# Mutational analysis of a nanobody against a bacterial MPN domain-containing protein

The target is a bacterial MPN domain-containing protein: MNVRIPKDGNGRIEGGLDIARIMRKILLRQNKLHRKKEYFWTIGLSVKNDIEYIELLTIGVLNKNNVDPVEVFNFTVAKKCKRIILCHNHPSGDTTPSLPDKHITQKIKKGAEVLNIELLDHLIICEGKEFSSFAALKLL

The starting nanobody, numbered sequentially along its chain, is: QLQLVESGGGLVQAGGSMRLSCAASGSIIGYFMGWHRQAPGKQRELVAAISNERTYYDDSVKGRFTISRDNTKNTVYLQMNSLKVEDTAVYYCARPAALSNRKDYWGQGTQVTVSS

The two are predicted to dock like this:
């Protein structure tokens, strides 16, 4: 599902903090009950690192069984994007990457390599200002 | 433009403690900060990272090392306890870009030597 980019999602992305801030705003559009769910998004970037699209792929606890790499890349390929970022939230507020988060990321990274798509990061956000970055944590 | 300067390294006996500091020339508020280390002949590896309030530790240092930050001083710390000879390395402070296609900022490093 295509997600409307917040109006101050400026065209200049300098790092993962900028993306995390934008995705937190999208999360906070949900009412308090819906923020208790896990959402999984893909973000497509241009070669200049402008956000071209944000897509909501799944709602529910993230694991390798509910995130299909074909679905991750289908929209990316259709939009002719070569750079993607993964993002999901932890309702608990603990943004520490879990073992399932690591497994899914590895699986998607392998698919990206085959398709010549750059997986730039996997971000974990919450309602608070905390986030984690697989790239920053050297887990990518 | 951002400069990171590590201090506090030196020689310590195994089982001892040491605190490293990393002073940033600009604001670190909102950014991931991290400590990495590079032992002789090995690749640089992440030791610990901190975002706003959350911390991450490599399994080899979990329970022994503590990363912290003081945003008012633009400073990041690494408290190292129960040091082992295997902890001997150059320790680097970093502000990662949190995107794999962007450059991280690195300090010059500080030597930590743990003797038996």
């Amino acid at each position: 599902m295509n997600v409307r980019i917040p109006k101050d999602g400026n065209g200049r992305i300098e790092g993962g903090l900028d993306i995390a801030r934008i995705m937190r705003k999208i999360l906070l559009r949900q009412n308090k009950l819906h923020r208790k769910k896990e959402y999984f998004w893909t973000i497509g970037l241009s070669v200049k690192n402008d956000i071209e699209y944000i897509e909501l792929l799944t709602i529910g606890v993230l694991n390798k069984n509910n995130v299909d790499p074909v679905e991750v890349f289908n929209f990316t390929v259709a939009k002719k994007c070569k750079r993607i970022i993964l993002c999901h939230n932890h309702p608990s507020g603990d943004t520490t990457p879990s073992l399932p988060d690591k497994h899914i990321t590895q699986k998607i990274k392998k698919g990206a390599e085959v398709l010549n798509i750059e997986l730039l990061d996997h971000l974990i956000i919450c309602e608070g200002k905390e986030f984690s970055s697989f790239a920053a944590l050297k887990l990518l | 433009q951002l400069q990171l300067v590590e201090s506090g390294g030196g020689l310590v006996q195994a089982g001892g403690s040491m605190r490293l500091s990393c002073a940033a020339s600009g604001s670190i508020i909102g950014y991931f900060m991290g400590w990495h280390r590079q032992a002789p002949g090995k690749q640089r590896e992440l030791v610990a990272a901190i975002s706003n309030e959350r911390t991450y530790y490599d399994d080899s240092v979990k329970g022994r090392f503590t990363i912290s930050r003081d945003n008012t001083k633009n400073t990041v710390y690494l408290q190292m306890n129960s040091l082992k000879v295997e902890d001997t390395a150059v320790y680097y402070c970093a502000r990662p870009a949190a995107l794999s296609n962007r450059k991280d900022y690195w300090g010059q490093g500080t030597q930590v030597t743990v003797s038996s």

Nothing here is measured: all structures and all effects on binding are computed predictions.

1. A98P alters a residue in the binder's CDR3 that only grazes target Gly16, Asp121, Ser133, Ala135 and Ala136. With A98P, the binder is predicted to bind less avidly, and the starting design remains the baseline. No reliable pose emerges, but proline may restrict the loop's backbone unfavourably.

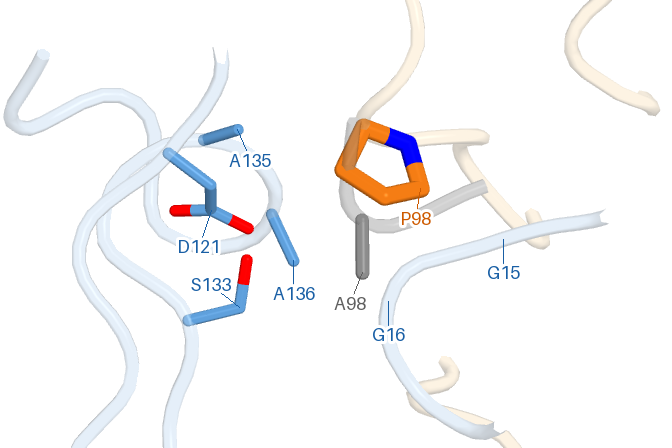
A98P laid onto the baseline pose, with the old side chain gray, the new one orange, and target residues including Gly16, Asp121 and Ala136 blue. Dashes in these pictures mark polar contacts in a single prediction; a bond that most other predictions lack is treated as absent in the text.

2. F32N replaces a CDR1 ring that rests against target Phe131, Ser132, Ala136 and Leu137. Its predicted consequence for complex formation is a loss, so the baseline stands. The variant cannot be placed with confidence; a small polar amide is probably a poor cover for this largely nonpolar patch.

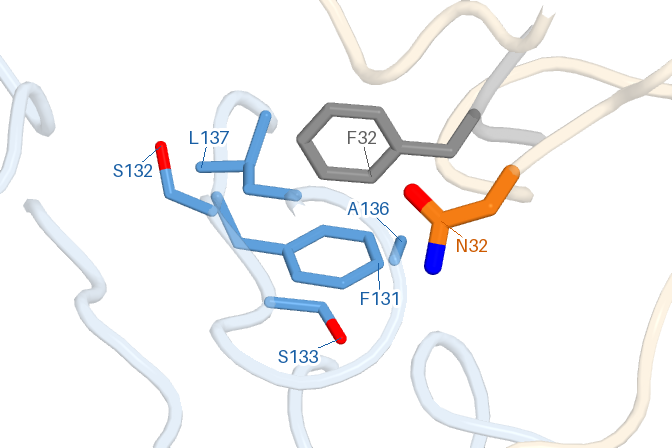
F32N with target Phe131, Ser132, Ala136 and Leu137.

3. G30V adds a side chain to a CDR1 glycine that lightly brushes target Leu17 and Phe131. With G30V in place, predicted binding falls, and the mutation is dropped. The pose is uncertain, though branched valine may lack the room or backbone freedom available to glycine.

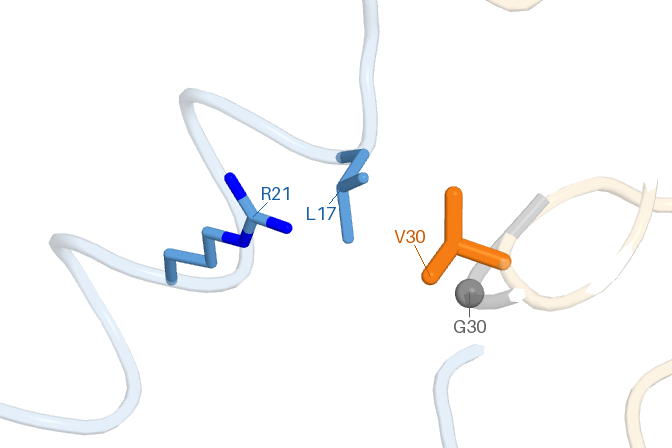
G30V with target Leu17 and Arg21.

4. L99F changes the CDR3 leucine that lies against target Gly15, Gly16 and Ile85. With L99F, the binder is expected to hold the target less avidly, so leucine stays. No dependable pose results. Glycines let a side chain approach the target backbone closely, and a rigid ring may fit that space less well.

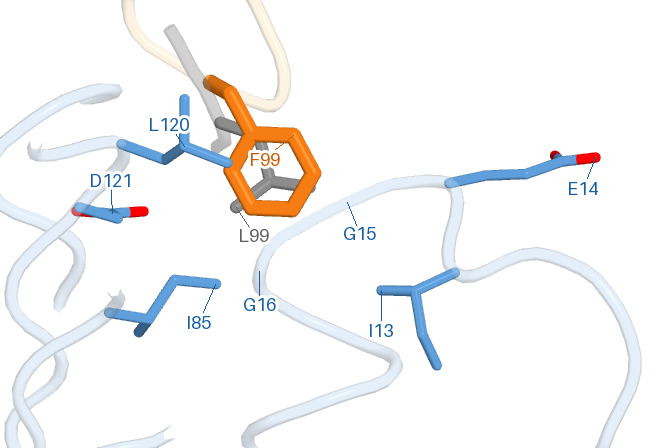
L99F with target Gly15, Gly16, Ile85 and Leu120.

5. A97S adds a hydroxyl to a CDR3 residue whose backbone hydrogen-bonds to that of target Gly16. The computed effect on complex formation is a loss, and alanine is retained. The variant's placement is unresolved, and since serine could form the same backbone bond, the contacts do not explain the result.

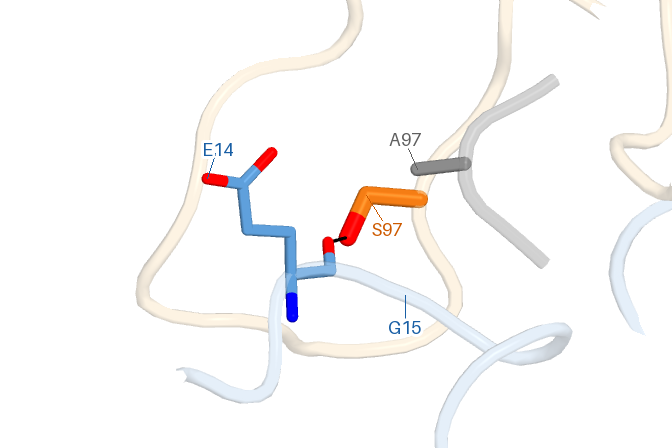
A97S with target Glu14 and Gly15.

6. L99I substitutes an isomer for the CDR3 leucine that contacts target Gly15, Gly16 and Ile85. With L99I in place, modelled binding falls, leaving the baseline unchanged. There is no trustworthy pose, but the isoleucine and phenylalanine results together suggest that this site selects for shape as well as hydrophobicity.

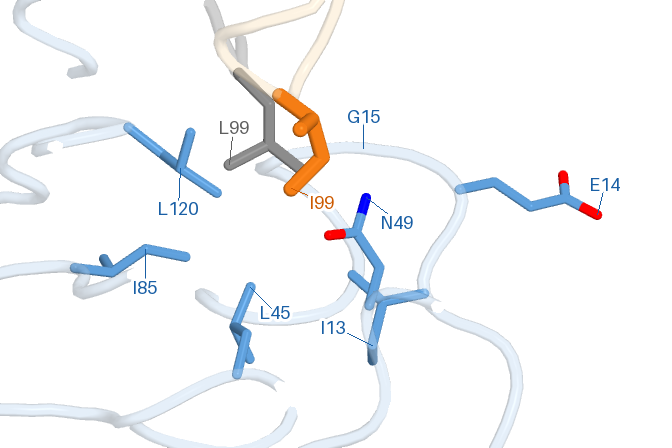
L99I laid onto the baseline pose, with target Ile13, Gly15, Ile85 and Leu120.

7. P96L replaces the CDR3 proline that sits against target Ala136. With P96L, the binder is predicted to bind far more avidly, and this variant becomes the baseline. Leucine keeps the contact, while binder Ala97 gains a backbone-to-backbone hydrogen bond with target Ala136 and the backbone of binder Leu99 bonds to target Asp121. Binder Tyr31, Phe32 and Asn52 lose contacts with target Leu17, Leu137 and Glu130, respectively. Removing the proline ring plausibly lets CDR3 settle into a better hydrogen-bonding geometry, outweighing those losses.

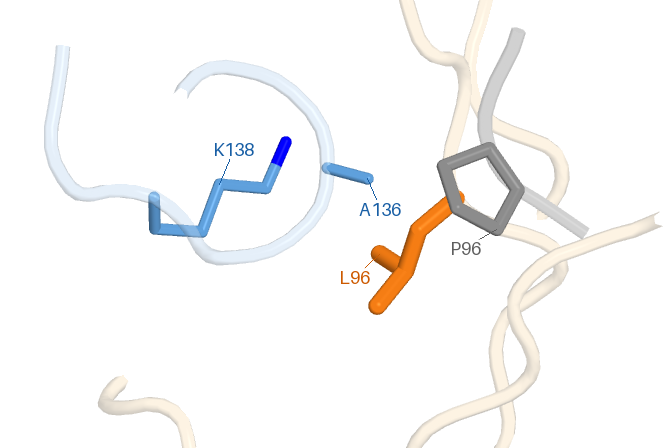
P96L with target Ala136 and Lys138.

8. S100M changes a CDR3 serine that nestles against target Leu120 and hydrogen-bonds to its backbone through both main chain and hydroxyl. The predicted consequence is a large loss of binding, so the P96L baseline stands. Although the pose is uncertain, methionine cannot supply the hydroxyl bond, and its length may disrupt the backbone pairing.

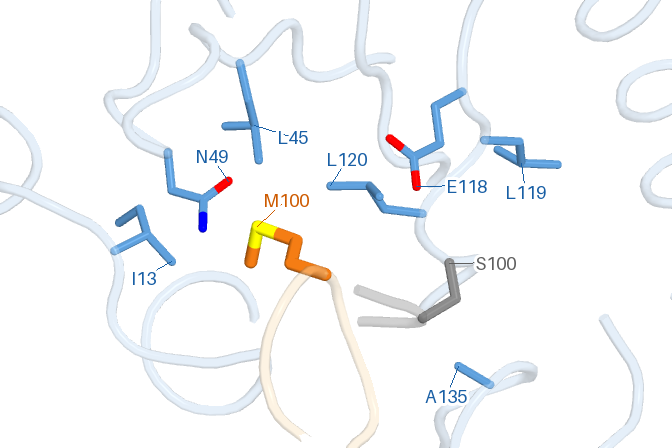
S100M laid onto the baseline pose, with target Glu118, Leu119 and Leu120.

9. L99F is now made alongside P96L, where binder Leu99 touches target Gly15, Gly16 and Ile85 and bonds through its backbone to target Asp121. With L99F in place, predicted binding falls sharply, and leucine is kept. Again no reliable pose is found, suggesting that the ring suits this site poorly with either proline or leucine at binder position 96.

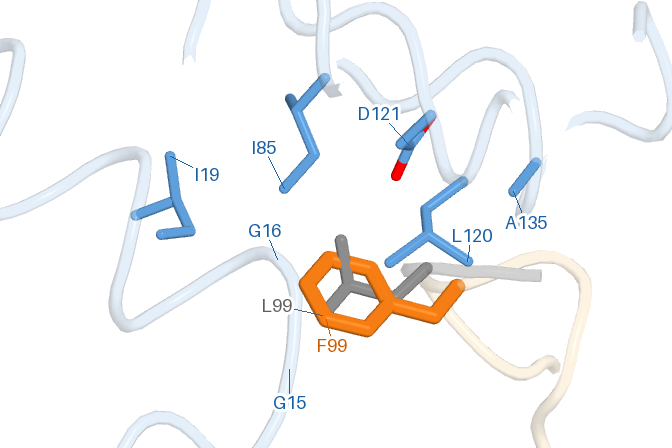
L99F with target Gly15, Gly16, Ile85 and Asp121.

10. S51R replaces a CDR2 serine that hydrogen-bonds to target Glu130. With S51R, the binder is expected to bind more avidly, making P96L/S51R the baseline. Arginine lies against target Phe131, and the binder's framework His36 gains contact with target Lys138. The long side chain and flat guanidinium group probably suit the aromatic surface; no salt bridge from this arginine to target Glu130 is modelled.

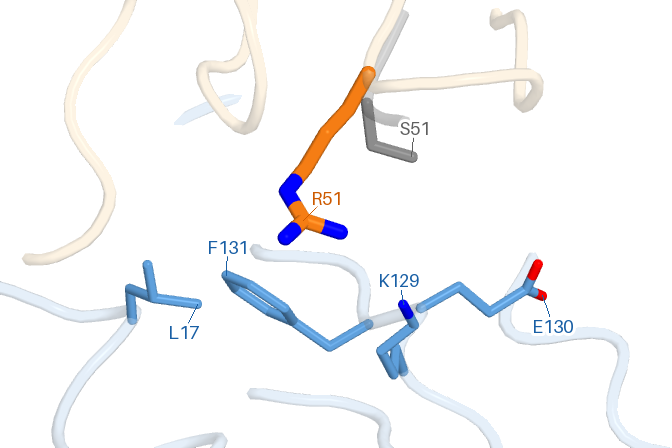
S51R with target Leu17, Lys129, Glu130 and Phe131.

11. F32M removes the CDR1 ring, which now covers target Phe131, Ser132, Ser133 and Ala136. For complex formation, the computed result is a large loss, and the mutation is discarded. Methionine touches only target Ala136 and Leu137. Binder Tyr56 gains a hydrogen bond to target Thr95 and contacts with target Thr96 and Ser132, while binder His36 leaves target Lys138. A flexible chain apparently cannot replace the broad ring, even with these rearrangements.

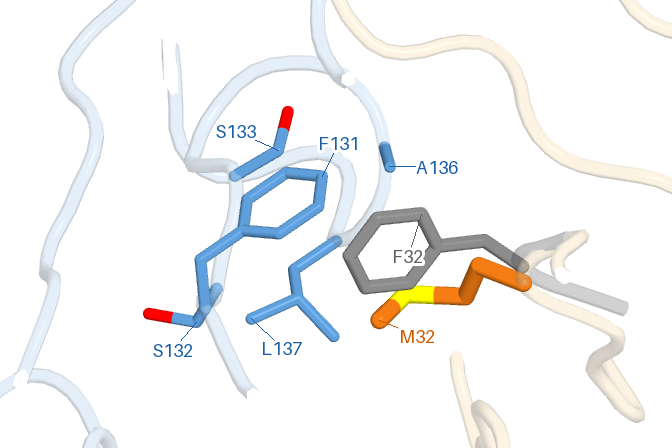
F32M with target Phe131, Ser132, Ser133, Ala136 and Leu137.

12. N101P alters a CDR3 asparagine that leans on target Leu120. With N101P in place, modelled binding falls steeply, so asparagine stays. Proline makes no lasting target contact, and binder Ser100 loses its side-chain bond to the backbone of target Leu120, although binder Leu99 gains packing against target Asp121. Proline likely distorts the segment that positions the serine.

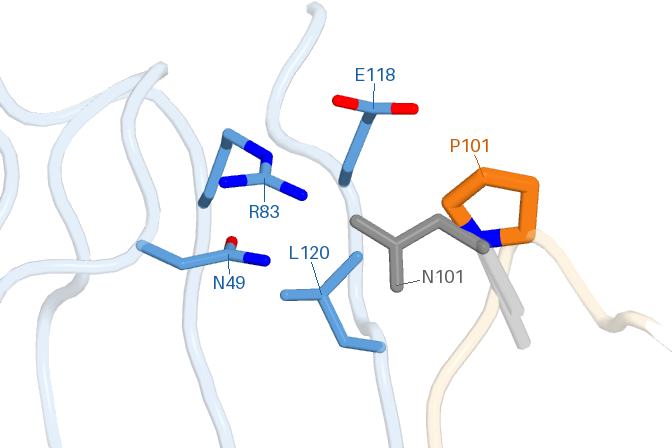
N101P with target Asn49, Arg83, Glu118 and Leu120.

13. R54H replaces a CDR2 arginine that forms a salt bridge with target Asp94. With R54H, the binder is predicted to bind much as before, and the baseline keeps arginine. Histidine rests against target Thr96 instead, suggesting that the salt bridge contributes little or that the new contact offsets its loss.

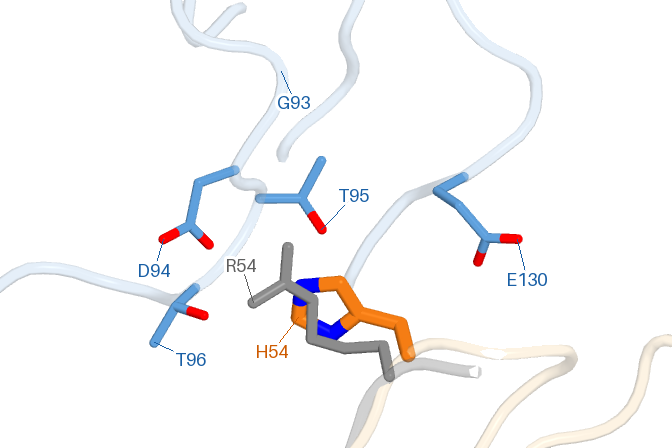
R54H with target Asp94, Thr96 and Glu130.

14. F32I puts a branched aliphatic residue where the CDR1 ring meets target Phe131, Ser132, Ser133 and Ala136. Its predicted consequence for binding is a large loss, and phenylalanine is retained. Isoleucine reaches target Phe131 and Ala136 but neither serine. Taken with asparagine and methionine, this suggests that the patch favours a wide aromatic face.

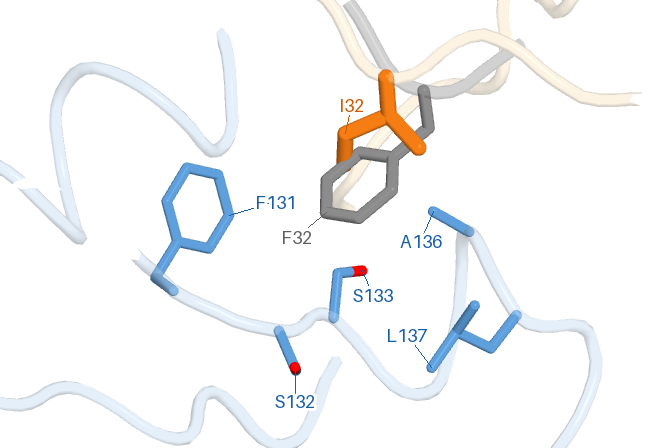
F32I with target Phe131, Ser132, Ser133 and Ala136.

15. A98K lengthens and charges the CDR3 residue that now abuts target Gly16. With A98K in place, computed binding drops markedly, and the baseline is unchanged. The complex cannot be modelled confidently. The lysine and proline results are consistent with a close-fitting site that needs a small side chain and an unconstrained backbone.

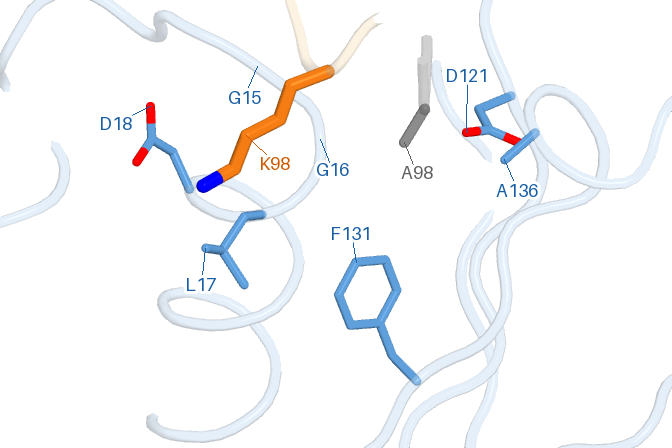
A98K laid onto the baseline pose, with target Gly16, Asp18, Asp121 and Phe131.

16. L96F enlarges the CDR3 leucine that contacts target Ala136. With L96F, the binder is predicted to bind far less avidly, so leucine remains. Phenylalanine keeps that contact and also reaches target Lys138, so the contacts alone do not explain the loss. The position may need both freedom from proline's constraint and less bulk than an aromatic ring.

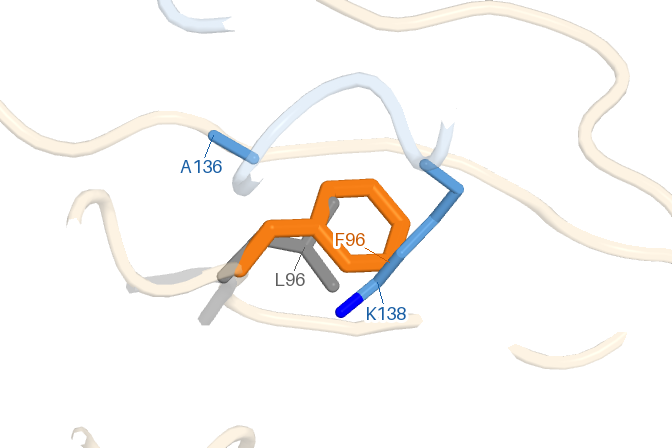
L96F with target Ala136 and Lys138.

The best design, P96L/S51R, has a confidently modelled interface and is predicted to bind far better than the starting nanobody: QLQLVESGGGLVQAGGSMRLSCAASGSIIGYFMGWHRQAPGKQRELVAAIRNERTYYDDSVKGRFTISRDNTKNTVYLQMNSLKVEDTAVYYCARLAALSNRKDYWGQGTQVTVSS

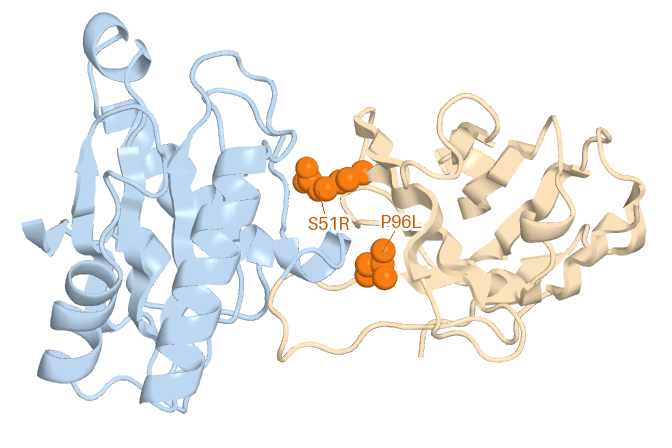
The whole final complex, with the target pale blue, the binder pale orange and the P96L/S51R side chains as orange spheres.

The predictions favour a binder whose CDR3 fits closely against the target backbone. Leucine is preferred at binder position 96, against target Ala136, followed by small alanines at 97 and 98. Binder Leu99 supplies the preferred shape for target Gly15, Gly16 and Ile85, while binder Ser100 hydrogen-bonds to the backbone of target Leu120, with binder Asn101 alongside. Outside CDR3, the predictions favour aromatic Phe32 and the long Arg51 side chain, both meeting target Phe131, and accept arginine or histidine at binder position 54.

Further modelled contacts remain untested by mutation. Binder His36, Leu46 and Tyr56 rest against the target's Leu137–Lys138 segment, binder Arg102 bonds to the backbone of target Ile13 and Glu14, and binder Asp104 forms a salt bridge with target Lys138.

In the binder, the predictions argue against proline at 96, 98 or 101, phenylalanine at 96 or 99, and larger residues in place of Gly30, Ala97, Ala98 or Ser100. Even the hydrophobic replacements tried for Phe32 and Leu99 weaken predicted binding, so side-chain shape at these positions is best preserved.